The target is a Rap1a immunity protein domain-containing protein from Sphingomonadaceae.

Target sequence: MKVRYIVTIAVFCSASAASASMNAQLFYAKAVALEKKGMGAMLSKDLKPVMNEMKASGAAVKAENEAAKKLGSPLYCPPAKSGSMNSKQLLALFGAIPESRRKTINVQTAWKEILVKKFPC

Starting nanobody sequence: QVQLVESGGGLVQPGGSLRLSCVDSRSNVNILFSNWYRQAPGKERELVAALSSDGSTLYADSVKGRFTISRDNAKNTVYLQMRDLKPEDTAVYYCNLAGDLLDVNAPWGQGTQVTVSS

Folding the sequences together gives this model.
């Protein structure tokens, strides 16, 4: 008799927990190191996790602001047509957060604080 | 709107050649890195070749000496010349044109299939 139904039981193990956002100081240190490597960063195993974290945190904060905006109380008010931020500008903004604060918050929280300060309503 | 279009893939015998093209329809975009990636079935997407705006290049060890990346700025097109193709080169090939190293919004094309088989 084939063990056809073992896979069916494993379906109940679908985890609902999203990956936690990376610690902001860990992210910052890795991103600074990647920037210093230039093209060589493309061979670094840190590139993909750092890029994925920034993309995920950016999307999450944007979604939170869009929801708040629909309720009439946006968290931050960016220009109608804001261009993309280059890596030097991004790292300068994370670097402006005190290191002791970066050690205690995740990237998503850090990014929200950055945008709230940078684009006040 | 389609921003990047890869083309030039196809079925080729081992030892054959193909030239892939990536046409960028965006305007007023400064590109720092032009990259080719590939993804074989069941594998993660991997870097194949990269070209910096200063002309520096980087190749995966598996393709060094066989593949050449280049760019024609007048046509907003990035090329991957593939020679001496092997079955291991079978994959979907994607271009990615980034304005800087951590450009999380750099677009990807839909990819072009390369199949190397007898």
């Amino acid at each position: 008799m084939k063990v056809r139904y073992i896979v069916t039981i494993a379906v109940f193990c679908s985890a609902s927990a999203a990956s936690a956002s990376m610690n902001a100081q860990l992210f910052y240190a890795k991103a600074v190191a990647l920037e210093k490597k230039g093209m060589g960063a493309m061979l670094s195993k840190d590139l993909k996790p750092v890029m994925n974290e920034m993309k995920a945190s950016g999307a999450a904060v944007k979604a939170e602001n869009e929801a708040a905006k629909k309720l009439g109380s946006p968290l931050y008010c960016p220009p109608a047509k804001s261009g993309s931020m280059n890596s030097k500008q991004l790292l300068a903004l994370f670097g402006a957060i005190p290191e002791s604060r970066r050690k205690t918050i995740n990237v998503q929280t850090a990014w929200k604080e950055i945008l709230v300060k940078k684009f006040p309503c | 709107q389609v921003q990047l279009v890869e083309s030039g893939g196809g079925l080729v015998q081992p030892g054959g050649s193909l030239r892939l093209s990536c046409v960028d329809s965006r305007s007023n975009v400064n590109i720092l890195f032009s990259n080719w990636y590939r993804q074989a079935p069941g594998k993660e997407r991997e870097l194949v070749a990269a070209l910096s705006s200063d002309g520096s290049t980087l190749y995966a060890d598996s393709v060094k000496g066989r593949f050449t990346i280049s760019r024609d700025n007048a046509k907003n097109t990035v090329y991957l010349q593939m020679r001496d193709l092997k079955p291991e080169d079978t994959a979907v090939y994607y271009c990615n044109l980034a304005g800087d190293l951590l450009d999380v919004n750099a677009p990807w094309g839909q990819g072009t299939q390369v199949t190397v088989s007898s």

All structures and binding changes described here are computed predictions, not measurements.

Step 1 makes two replacements in the binder, S52T in CDR2 and D103T in CDR3. Taken together, they are predicted to disfavor binding strongly. In the starting design, Ser52 rests against target Met39 and Asp103 only grazes target Met51. The variant cannot be placed reliably on the target, so its contacts are unknown and neither threonine can be singled out. The starting design remains the running best.

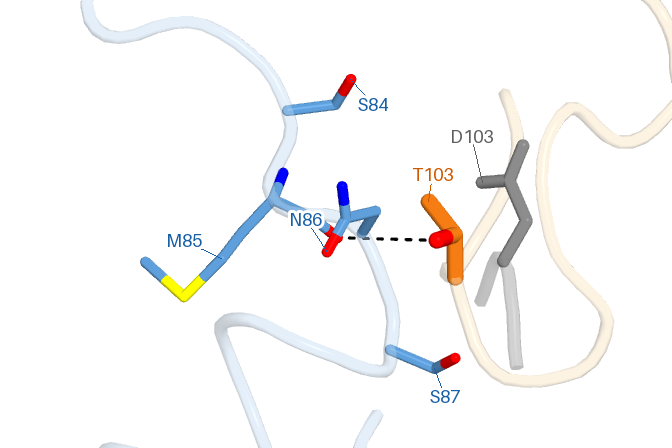
D103T near target Ser84, Met85, Asn86 and Ser87, with the old side chain gray, the new one orange and target residues blue. Only one of the repeated predictions is pictured each time, with dashes for its possible hydrogen bonds; some don't hold up in repeat predictions, and the text doesn't count them.

Step 2 pairs L102M with V104D in CDR3. The prediction is that they probably leave the binder holding the target far less tightly. Leu102 lies against target Met51 and Ser87, and Val104 against target Met51 and Met54. No dependable complex emerges for the variant. A carboxylate facing two methionines is a plausible cost, though the more flexible side chain at 102 may also contribute.

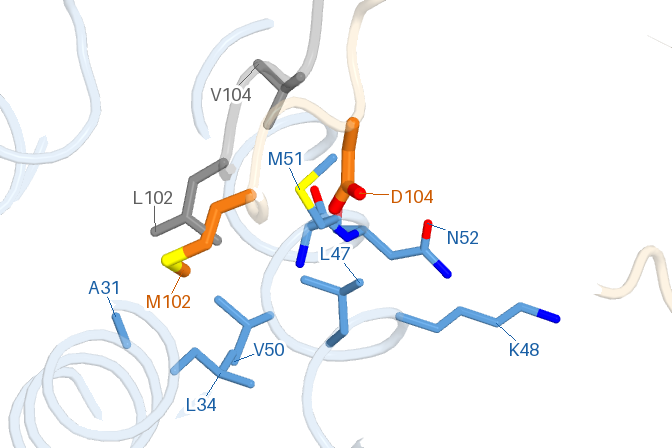
L102M and V104D, overlaid on the earlier pose, with target Leu34, Leu47, Val50 and Met51.

Step 3 assesses the variant with L58V in CDR2 and G99K in CDR3, and its predicted binding is stronger than that of the running best. Val58 keeps the leucine's contacts with target Met39 and Leu43. Gly99 has no stable partner, whereas Lys99 hydrogen-bonds to target Ser84. Elsewhere, binder Leu101 gains target Glu35 and Leu47, and binder Asn35 loses its packing against target Met42. The benefit could come from either replacement, and both are carried forward.

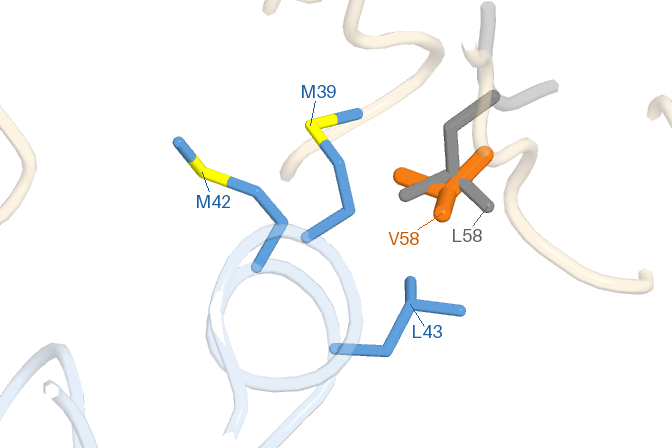
L58V beside target Met39, Met42 and Leu43.

Step 4 changes CDR3 alone: with L102F in place, the binder is predicted to bind the target better. Leu102 touches target Met51 and Ser87, with a backbone hydrogen bond to the latter. Phe102 packs against both and also reaches target Ala31, Leu34, Leu47, Val50 and Leu91. The larger ring seems to fill a hydrophobic pocket between helices more completely, outweighing binder Leu101's lost contacts with target Glu35 and Met42. L102F joins the running best.

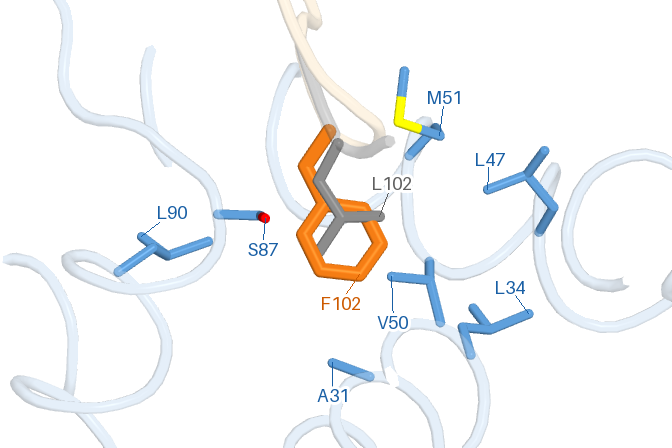
L102F among target Ala31, Leu34, Leu47, Val50, Met51 and Ser87.

Step 5 combines F33Y in CDR1 with the reversion K99G. There is reason to expect that they make binding neither stronger nor weaker. Tyr33 covers target Met39 and Met42 as Phe33 does. Gly99 gives up the hydrogen bond to target Ser84, while binder Asp100 gains one to target Ser87. The lysine's bond therefore looks dispensable, although the other changes may compensate for it. The running best is unchanged.

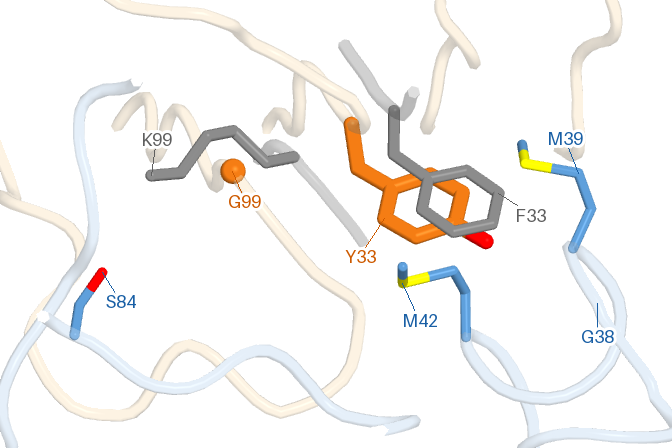
F33Y and K99G with target Gly38, Met39, Met42 and Ser84.

Step 6 is F102Q. Taken on its own, it appears to disfavor predicted binding heavily. Phe102 sits among mostly nonpolar target side chains, including Leu34, Leu47, Val50 and Met51, and with glutamine there the binder has no well-defined placement. The likely reason is that a polar amide is costly to bury and cannot supply the ring's broad hydrophobic surface. Phe102 stays.

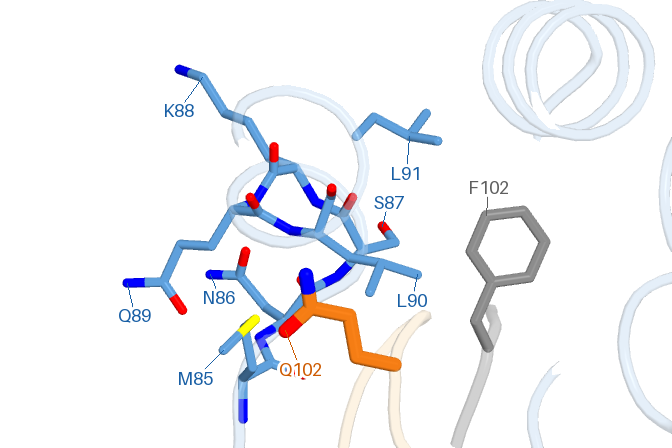
F102Q, overlaid on the earlier pose, with the target stretch from Met85 to Leu91.

Step 7 brings A50P in CDR2 and D100N in CDR3. As modelled, they probably leave the binder attached much less tightly. Ala50 touches target Met42, while Asp100 lies against target Asn86 and hydrogen-bonds to the backbone of target Ser87. The variant's contacts are too uncertain to read. Proline may distort its strand, or the neutral amide may be a poorer partner for the target backbone. Neither is kept.

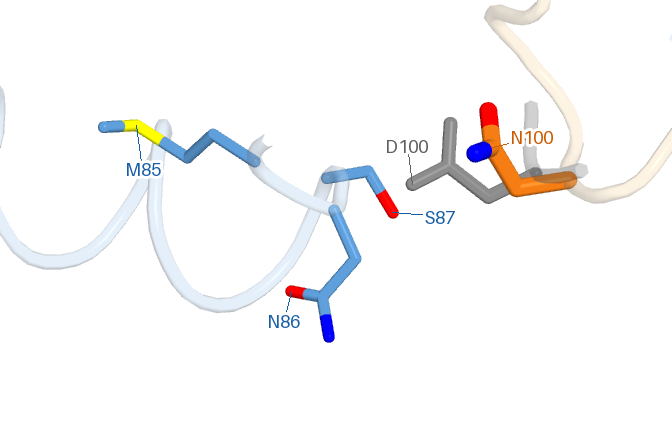
D100N beside target Met85, Asn86 and Ser87.

Step 8 assesses F33W in CDR1 with L101P in CDR3, and computed binding is far weaker than that of the running best. Phe33 covers target Met39 and Met42, and Leu101 meets target Leu34 and Ala41. The variant yields no trustworthy arrangement. Tryptophan may be too bulky, and proline both removes the leucine's reach and constrains the loop, but the two effects cannot be separated.

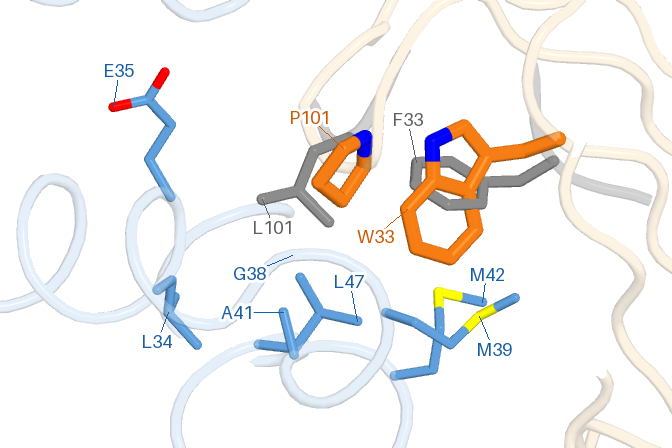
L101P and F33W with target Leu34, Met39, Ala41 and Met42.

Step 9 returns to F33Y, now alongside A98K in CDR3. With these in place, the binder is expected to bind the target better. Tyr33 retains the ring's contacts with target Met39 and Met42. Ala98 makes no lasting contact, and Lys98 only brushes target Met42 and Met51, so the contacts do little to explain the gain. Step 5 does not isolate F33Y either, and the credit stays with the pair. Both enter the running best.

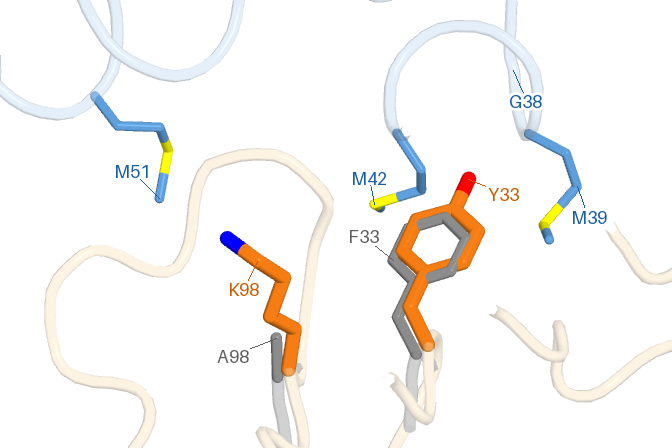
F33Y and A98K with target Gly38, Met39, Met42 and Met51.

Step 10 alters two aromatic positions with Y33E and F102Y. There is reason to expect that these make binding much weaker. Tyr33 lies on target Met39 and Met42, and Phe102 occupies its pocket, now also touching target Met54. The variant has no reliable binding geometry. Glutamate would set a charge against the methionines, and tyrosine would bring a hydroxyl into largely nonpolar surroundings. Either could be costly, and both are dropped.

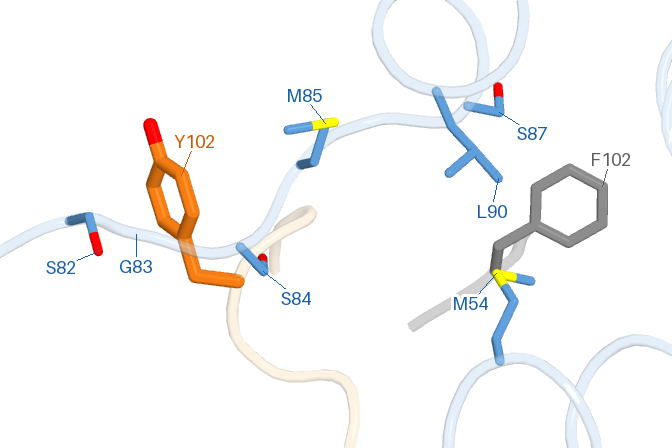
F102Y, overlaid on the earlier pose, with target Met54, Ser84, Met85, Ser87 and Leu90.

Step 11 makes the replacements L32E in CDR1 and S56G in CDR2. Taken together, they appear binding-neutral in the prediction. Neither leucine nor glutamate at 32 engages the target steadily, and serine and glycine at 56 both just skim target Met39. The new charge is presumably tolerated because it lies outside the packed interface. Neither replacement is carried forward.

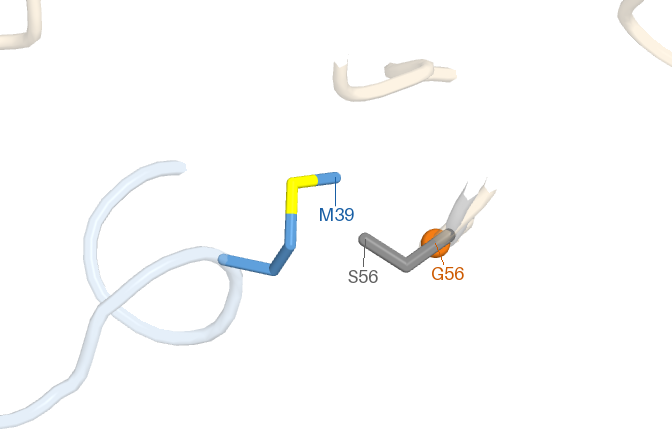
S56G near target Met39.

Step 12 couples D54S with S56G, both in CDR2. They probably leave the modelled binder holding the target about as tightly. Position 54 has no consistent target partner before or after, and position 56 keeps its glancing contact with target Met39. The aspartate's charge seems to matter little, and the running best stands.

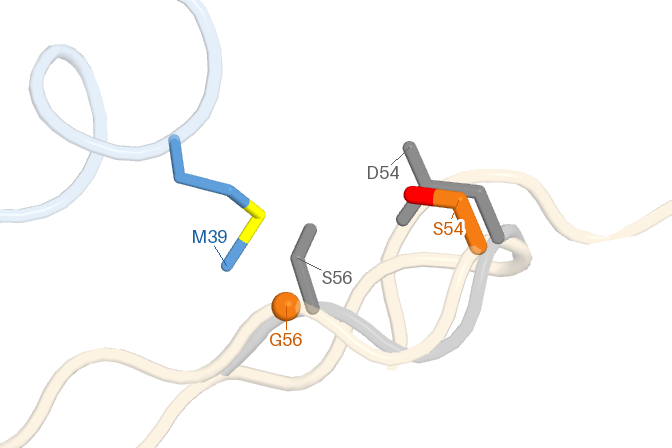
S56G and D54S with target Met39.

Step 13 assesses N28G in CDR1 together with D54S, and predicted binding is on par with that of the running best. Neither position holds a contact with the target in either form. Binder Leu101 picks up target Glu35 and Met42, a reminder that extra contacts need not mean a better design. The pair is not adopted.

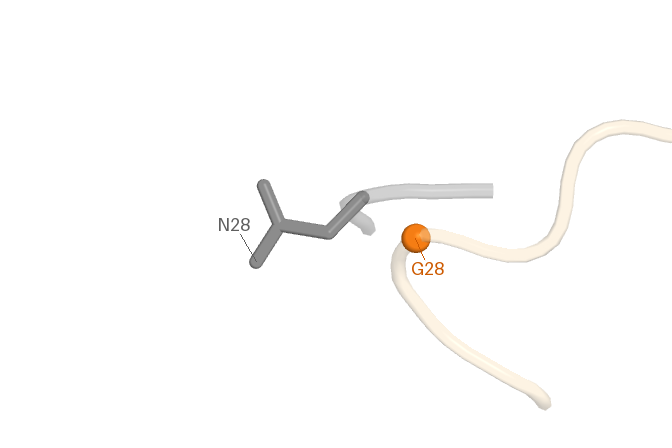
N28G, with no target residue close enough to be drawn.

Step 14 introduces L101V and D103E in CDR3. With both in place, the binder is predicted to bind far worse. Leu101 reaches target Leu34, Ala41 and Leu47, whereas the shorter Val101 meets only target Met42. Glu103 grazes target Met51 just as Asp103 does, and binder Asp100 gains a hydrogen bond to target Ser87. Lost hydrophobic packing at 101 is the more visible explanation, although that replacement is not tested alone.

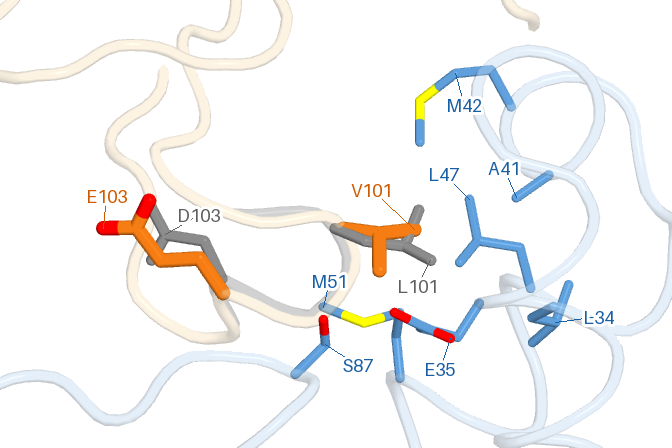
L101V and D103E with target Leu34, Ala41, Met42, Leu47 and Met51.

Step 15 joins N28G and S56G. There is reason to expect that they leave binding about where it is. Position 28 has no steady hold on the target as either residue, and position 56 still only brushes target Met39. These side chains apparently contribute little to the interface, and the running best is retained.

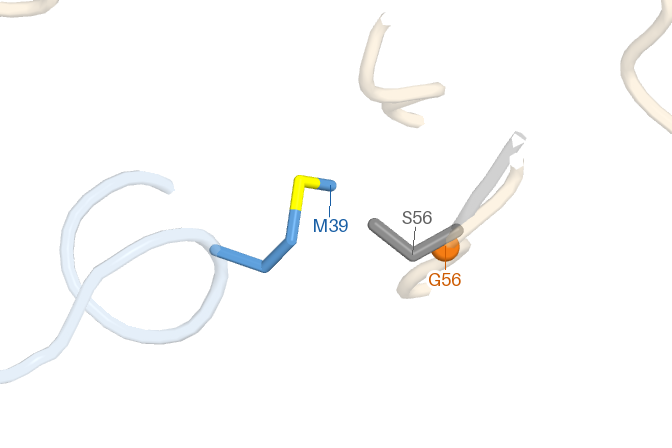
S56G beside target Met39.

Step 16 combines N35D in CDR1 with F102Y. Taken as a pair, they are computed to disfavor binding sharply. Asp35, like Asn35, makes marginal contact with target Met42. Tyr102 stays in the pocket and hydrogen-bonds to the backbone of target Ala31, but loses target Met51. Binder Val58 also trades target Leu43 for Met42. The new bond may not repay burial of the hydroxyl, or the charge at 35 may sit poorly beside a methionine. Both F102Y variants fare badly, but each carries a second replacement.

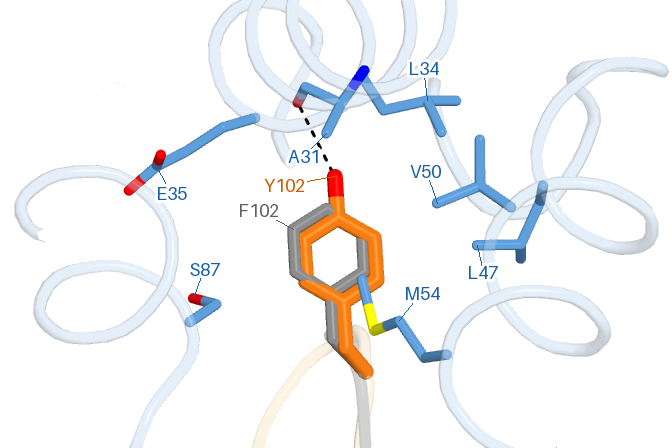
F102Y among target Ala31, Leu34, Leu47, Val50, Met54 and Ser87.

Step 17 is S56G alone, which is predicted to leave the binder holding the target about as tightly. Serine and glycine make the same faint contact with target Met39. Since S56G is neutral by itself, its partners in steps 11, 12 and 15 are probably close to neutral too. Ser56 is kept.

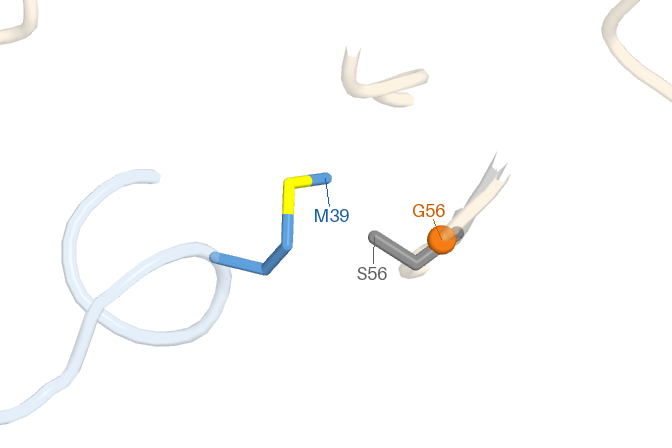
S56G at the binder's CDR2, with target Met39.

The overall best is the design from step 9, carrying F33Y, L58V, A98K, G99K and L102F. Its predicted binding is far better than that of the starting design, and its interface is modelled with confidence.

Final sequence: QVQLVESGGGLVQPGGSLRLSCVDSRSNVNILYSNWYRQAPGKERELVAALSSDGSTVYADSVKGRFTISRDNAKNTVYLQMRDLKPEDTAVYYCNLKKDLFDVNAPWGQGTQVTVSS

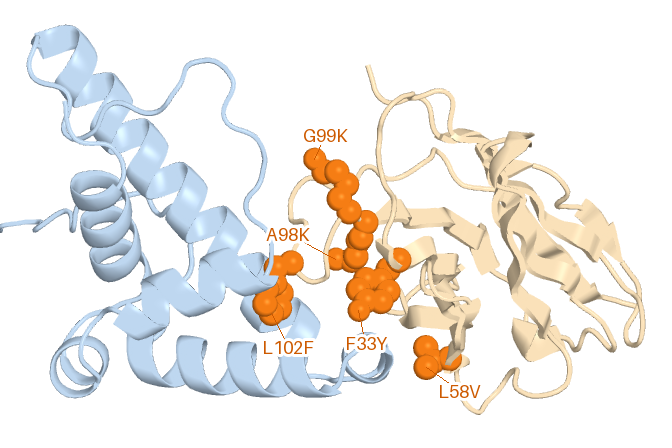
The whole final complex, with the target pale blue, the binder pale orange and the side chains that differ from the start as orange spheres.

The predictions favor a binder that covers the target's methionine-rich helical surface with hydrophobic CDR3 side chains. The clearest preference is for phenylalanine at binder position 102, in the pocket formed by target Ala31, Leu34, Leu47, Val50, Met51, Met54 and Ser87. Leucine does less well there, and glutamine far less. Beside it, binder Leu101 appears to need its full length to reach target Leu34, Ala41 and Leu47, while Val104 lies against target Met51 and Lys55. Binder Asp100 adds a hydrogen bond to the backbone of target Ser87.

A second patch, target Met39, Met42 and Leu43, is met by a phenylalanine or tyrosine ring at binder position 33, together with the binder's aliphatic Leu47 and Val58 and small Ala50 and Ser52. Framework Glu44 forms a salt bridge with target Lys48, though its worth is untested. The binder's lysines at 98 and 99 each arrive in a favored pair, but neither has a firm contact in the final complex. Binder positions 28, 32, 54 and 56 accept the replacements tried without benefit.

The predictions argue against a polar side chain at binder position 102. On the weaker evidence of paired replacements, they also favor avoiding tyrosine there, acidic residues at 33, 35 and 104, proline at 50 or 101, a shorter side chain at 101, and the combination of threonines at 52 and 103.